# Reshaping a minibinder for a bacterial XRE family regulator

The target is a bacterial XRE family transcriptional regulator.

Target sequence: MSRELQNSPDILARAFGDVLRSVRKERGLSQEELGDESGYHRTYVSLLERGLKSPSLQTIFQLAHALNTPPSKLLADVEGVMREMTP

Starting binder: MERRWSREELEAALRESRKAIDRAWEAYLAVKKSSSSSSSSEEREEALKRALELALAEFLRLMEERARAEEEDS

Structure prediction before any mutation:
């Protein structure tokens, strides 16, 4: 059986990706510029934004720092998006 | 090990977890802003970073528990 039937964490990855893209665009940064600011390659930023990779704790911390936003605010936005995905 | 939480208990735990993250983040930034190259300042900064990482881990765990609980209820 595929892990898609057993894997609820995809909701977190998708929600994080949506929020990451929104905040990045709000700051006027390209994926490459966010990568440079956070220490990640543009390709990894793209995968995160598309919900194809789950962020690690360090990833969340470093991206929040690069975006100059509190981690709690970033995570609150993620929580809000997740609630919309799971009525 | 963990007992199953009601939806209200999970929501309360998530709210408290966000407050803990805010406190840890602000404490960490305060140390960063007053930065010095002394080893005791570096130790304090590292301890606060670890505390922030633990708070983030707990928040993510609670969000996964809520997602599982909602899936089972539907």
């Amino acid at each position: 059986m595929s892990r898609e039937l057993q894997n609820s964490p995809d909701i977190l990855a998708r929600a994080f990706g949506d929020v990451l893209r929104s905040v990045r665009k709000e700051r006027g940064l390209s994926q490459e510029e966010l990568g440079d600011e956070s220490g990640y390659h543009r390709t990894y930023v793209s995968l995160l934004e598309r919900g194809l990779k789950s962020p690690s704790l360090q990833t969340i911390f470093q991206l929040a720092h690069a975006l100059n936003t509190p981690p709690s605010k970033l995570l609150a936005d993620v929580e809000g998006v997740m609630r919309e995905m799971t009525p | 090990m963990e007992r199953r939480w009601s939806r209200e208990e999970l929501e309360a735990a998530l709210r408290e977890s966000r407050k803990a993250i805010d406190r840890a983040w602000e404490a960490y930034l305060a140390v960063k802003k007053s930065s010095s190259s002394s080893s005791s300042s570096e130790e304090r900064e590292e301890a606060l970073k670890r505390a922030l990482e633990l708070a983030l881990a707990e928040f993510l765990r609670l969000m996964e528990e809520r997602a599982r609980a909602e899936e089972e209820d539907s």

Every structure and binding effect described here is computed, not measured.

## The hydrophobic patch around target L57 and F61

The first candidate, Y28W+L56M, is predicted to bind far better than the starting design. Binder W28 rests against target F61, as the tyrosine did. Binder M56 keeps leucine's contact with target L75 and also reaches L57 and I60. A larger ring and a longer, flexible side chain may cover this greasy surface more fully, though their contributions cannot be separated. This becomes the current lead.

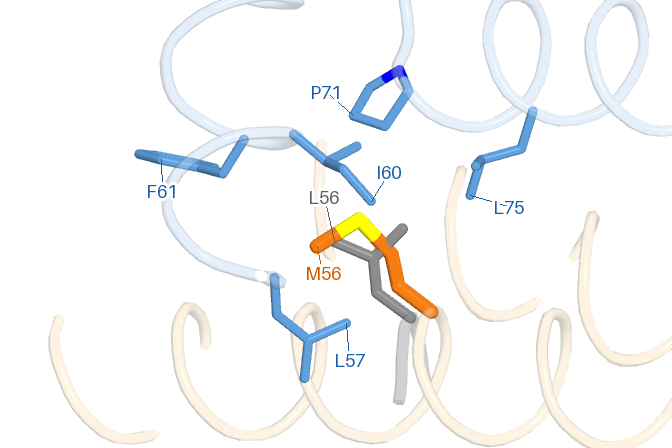
L56M near target L57, I60, F61 and L75, with the old side chain in gray, the new one in orange and target residues in blue. Here and below, any dashes link polar atoms that lie close in one sampled model; a bond that most other predictions lack is treated as absent in the text.

With L52F+R66A, predicted affinity falls steeply. In the lead, binder L52 sits against target F61, while binder R66 lies along target R83 despite their matching charges. The candidate cannot be placed on the target with confidence, so contacts offer no explanation. Crowding by phenylalanine and loss of the long arginine are both possible causes. The lead stays.

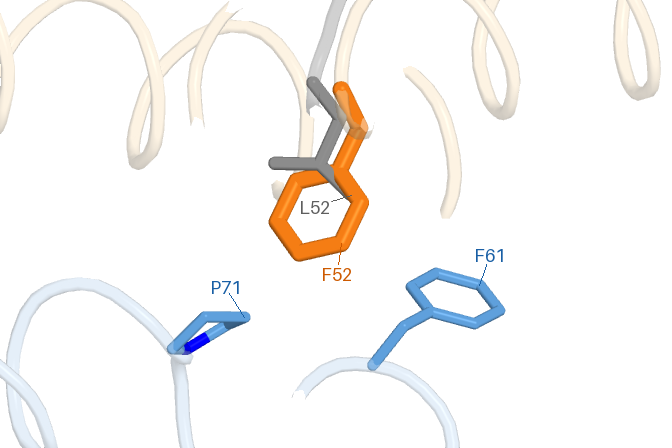
L52F beside target F61 and P71.

E53D+L60E appears to be neutral for modelled binding. The shorter D53 loses the binder's contact at this position with target L57, and E60 only grazes target L12, where leucine had packed. The binder also shifts, bringing its I21 onto target L57, which may help it accommodate a charge beside hydrophobic residues. Neither mutation is kept.

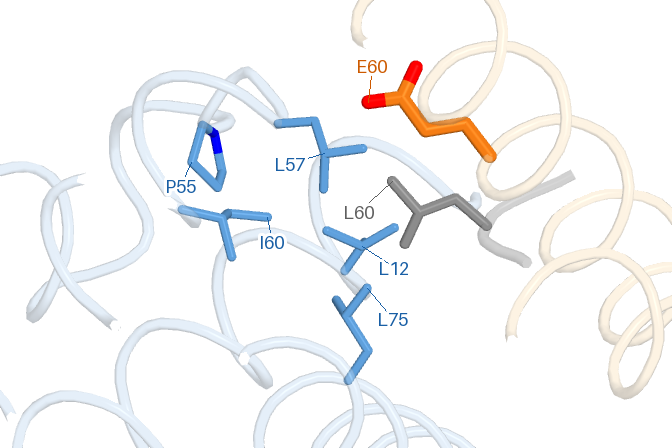
L60E near target L12, L57, I60 and L75.

L52K+E53V is expected to lower affinity sharply. Binder L52 and E53 had touched target F61 and L57 respectively, and the candidate has no reliable bound structure to compare. Lysine may be a poor partner for the hydrophobic patch, but valine could share the blame. The pair is dropped.

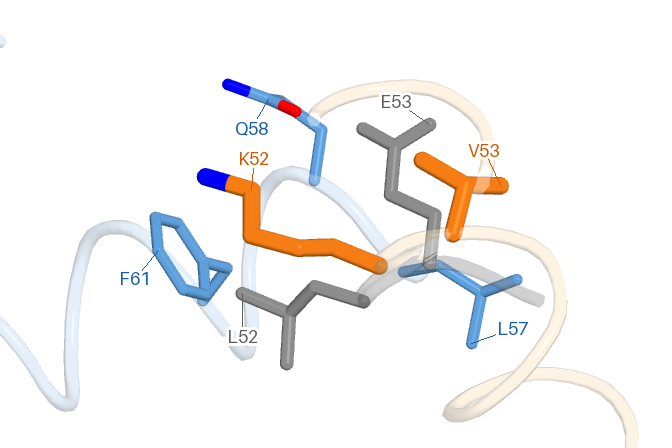
L52K+E53V facing target L57, Q58 and F61.

## The target helix from P71 to R83, and T86 beyond it

Predicted binding by E11F+E71D resembles that of the current lead. Binder E11 had formed a salt bridge with target R83 while sitting near the like-charged E79. Phenylalanine makes no lasting contact, so an attraction and a repulsion disappear together, perhaps cancelling out. Binder position 71 stays off the target with either acid, and the lead is unchanged.

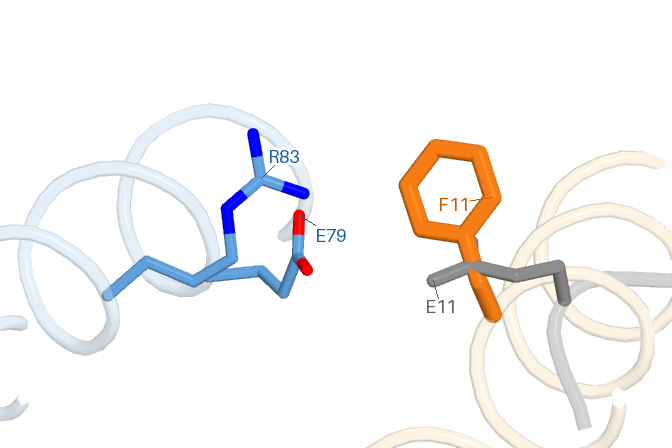
E11F near target E79 and R83.

With I21S+E71H, modelled binding drops. Binder I21 had nestled against target P71 and S72, whereas the small, polar serine only brushes S72. Since binder H71 makes no consistent contact, lost packing at 21 is the likelier cause. Neither change carries forward.

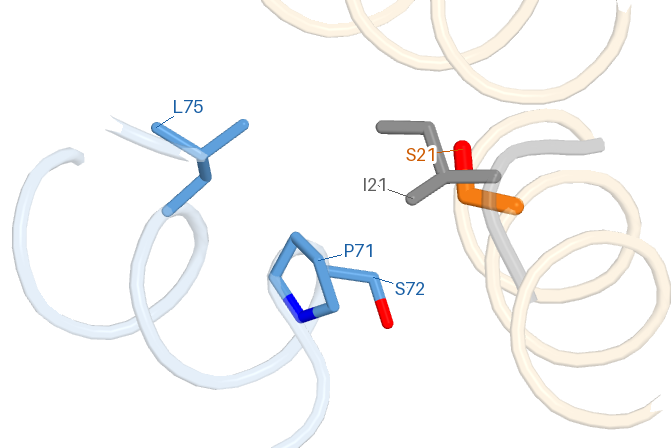
I21S beside target P71, S72 and L75.

Predicted affinity goes up for E64Y+A67I. Neither original binder residue had a stable contact, but Y64 now leans on target M82, and I67 meets both M82 and T86. Methionine makes a good partner for aromatic and branched side chains, so the added hydrophobic coverage plausibly outweighs the salt bridges lost from binder E11 and R18. Both mutations join the lead.

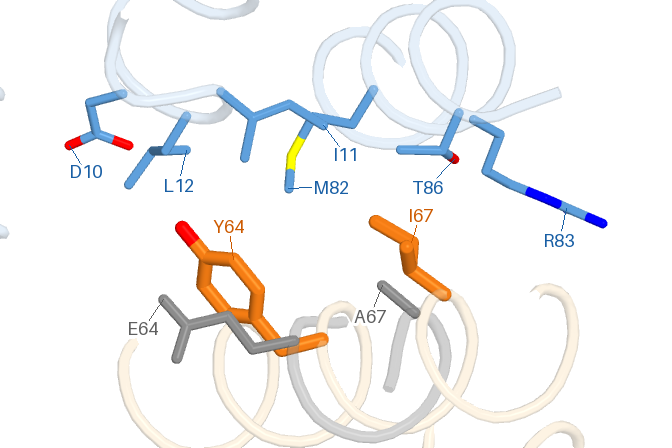
E64Y+A67I near target L12, M82, R83 and T86.

I67S+E70Y appears to compromise predicted binding severely. Serine at binder 67 gives up target M82 and only skims I11 and T86. Binder Y70 reaches target T86 and P87, but forfeits glutamate's salt bridge to R83. The tyrosine's new contacts seem too little to repay those losses, and the lead stands.

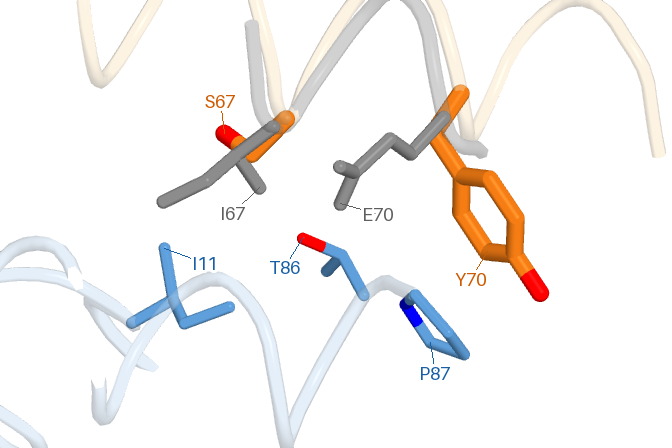
I67S+E70Y near target I11, T86 and P87, with the old binder laid onto the new pose.

R18A+R66W is expected to cost a great deal of affinity. Binder R18 had only light contact with target S72 and A76, and alanine still grazes S72. Binder R66 had formed a salt bridge with target E79. Tryptophan lies against target R83 but cannot supply that charge pairing, which may account for the decline. The candidate is set aside.

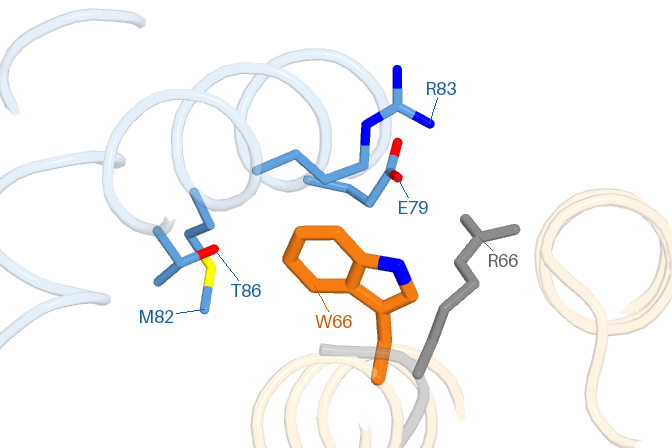
R66W near target E79, M82 and R83.

Predicted binding by R18A+E43A matches that of the current lead, which stays. Binder A18 again brushes target S72, and binder position 43 has no regular contact before or after. Because R18A is tolerated here, R66W looks responsible for the previous candidate's decline.

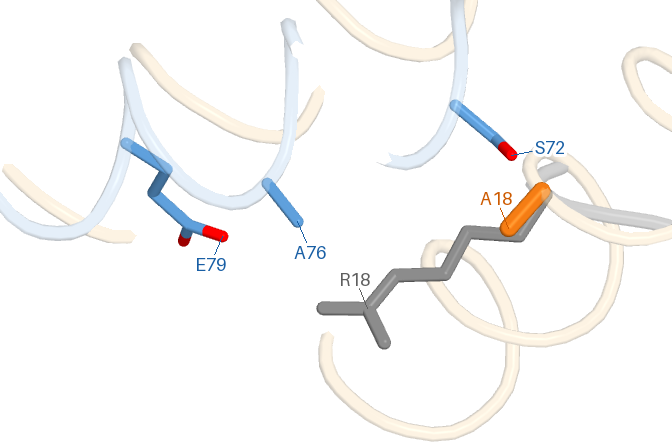
R18A near target S72, A76 and E79.

With R18N+I21V, modelled binding holds steady. Binder N18 turns a glancing contact into packing against target S72 and a hydrogen bond to its backbone. Binder V21 keeps isoleucine's contacts with target P71 and S72, which serine had largely lost, suggesting that a branched hydrophobic residue is enough. With no net gain, neither is adopted.

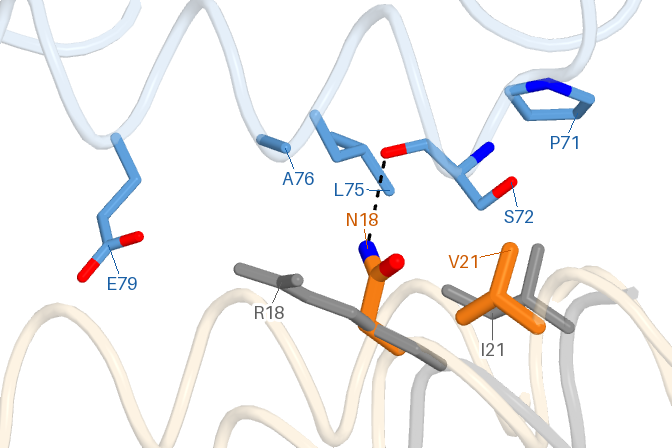
R18N+I21V near target P71, S72 and A76.

## The surface spanning target F61, L75 and M82

Predicted affinity plunges for L60M+M63K. In the lead, binder L60 lightly touches target L12, L57 and L75, while binder M63 fits against E79 and M82. No dependable complex emerges for the candidate, so the cause is uncertain. Lysine might seem a match for target E79, but it would also put a charge against M82. The lead is retained.

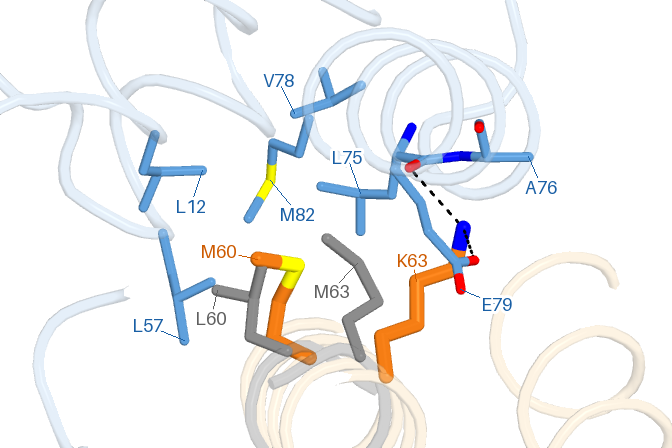
L60M+M63K facing target L12, L75, E79 and M82.

W28N+Y64Q appears to weaken predicted binding greatly. Binder W28 had covered target F61 and H65, and asparagine holds on to neither. Binder Q64 loses tyrosine's contact with target M82 and merely grazes L12. Swapping rings for smaller polar amides probably uncovers hydrophobic surface at both ends of the interface, though either swap could dominate. Both are discarded.

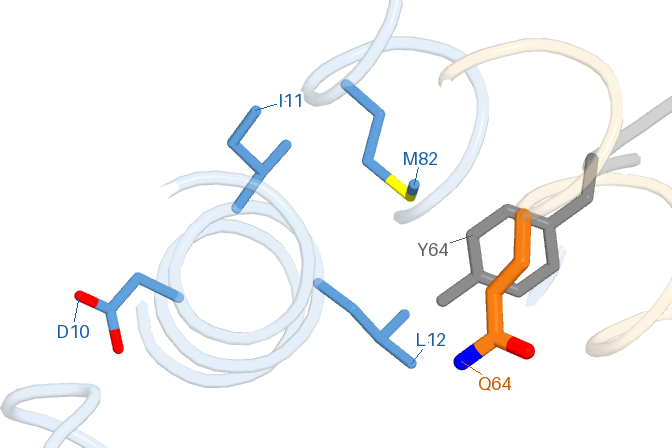
Y64Q near target L12 and M82.

E53D+Y64F is expected to leave affinity intact. Binder D53 keeps only a faint touch on target L57, where glutamate had met L57 and F61. Binder F64 preserves the contact with target M82 and adds S8 and L12. This suggests that tyrosine's hydroxyl is dispensable, although a gain at 64 could mask a loss at 53. The lead does not change.

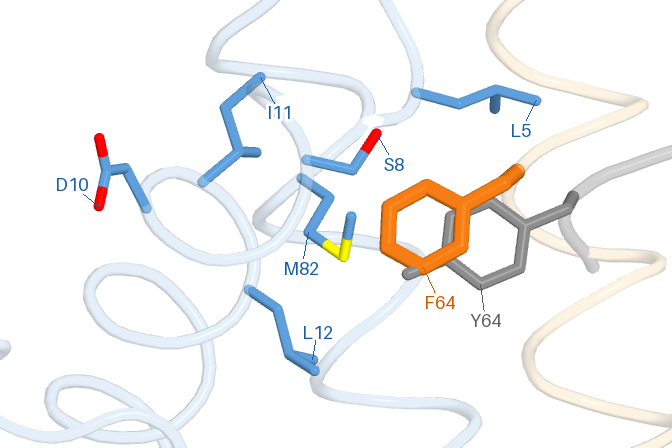
Y64F near target S8, L12 and M82.

Predicted binding by F59L+L60T trails the current lead by a wide margin. Binder L59 still meets target L75, as phenylalanine did, and binder T60 still brushes L12 and L57 but no longer L75. Smaller side chains may loosen the packing around L75, but these modest contact changes do not fully explain so large a drop. The pair is not kept.

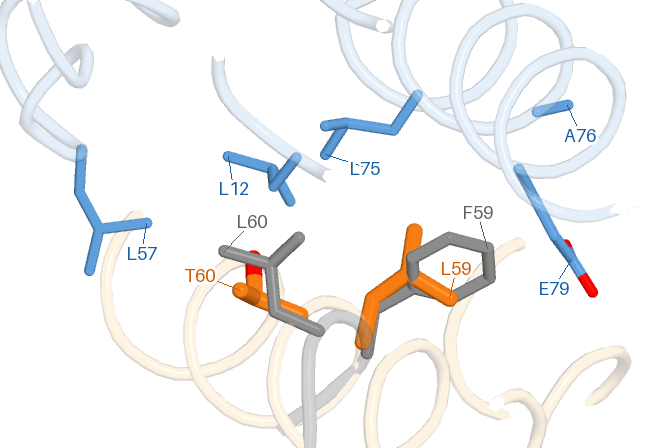
F59L+L60T near target L12, L57 and L75.

With K49V+M63I, modelled binding rises. The partners stay the same: target F61 for binder 49, and target E79 and M82 for binder 63. Valine removes a charge beside an aromatic ring, and isoleucine is less flexible than methionine. Either could help, but the contacts do not reveal which. This candidate becomes the lead.

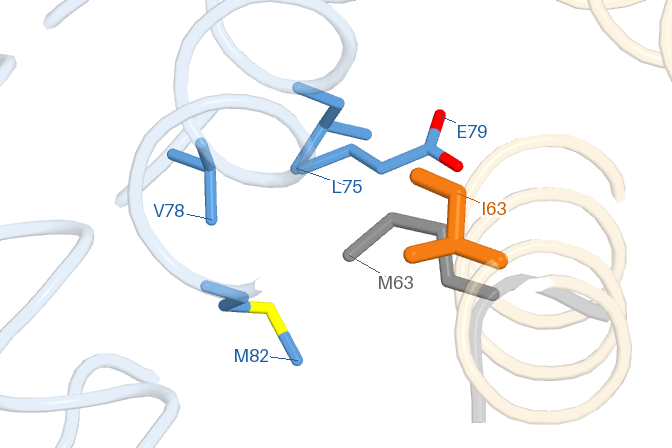
M63I beside target L75, E79 and M82.

## What this target wants

The best design overall carries Y28W+K49V+L56M+M63I+E64Y+A67I. It is predicted to bind far better than the starting design, with a confidently modelled interface.

Final binder: MERRWSREELEAALRESRKAIDRAWEAWLAVKKSSSSSSSSEEREEALVRALELAMAEFLRLIYERIRAEEEDS

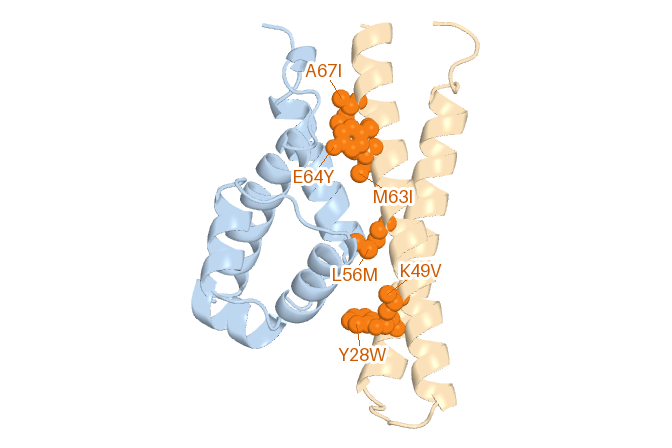
The final complex, with the target in pale blue, the binder in pale orange and side chains that differ from the start as orange spheres.

The predictions favor continuous hydrophobic coverage from target F61 through L75 to M82. Around F61, that means a large aromatic at binder 28 and aliphatic residues at 49 and 52. In the middle, methionine at binder 56 reaches across target L57, I60, F61, P71 and L75, with F59 and L60 alongside. Around target M82, they favor isoleucine at binder 63 and 67 and an aromatic ring at 64.

Along the rim, they favor a branched hydrophobic residue at binder 21 and keeping binder R66 and E70 to pair with target E79 and R83. Binder W25, against target H65 and P71, and D22, hydrogen-bonded to target S72, also contribute contacts but were never varied. Binder positions 11, 18, 43 and 53 look more forgiving.

The changes to avoid, as far as paired mutations can show, are small polar residues at binder 21, 28 or 67, glutamine at 64, lysine at 52 or 63, shrinking 59 and 60 together, and removing the arginine at 66.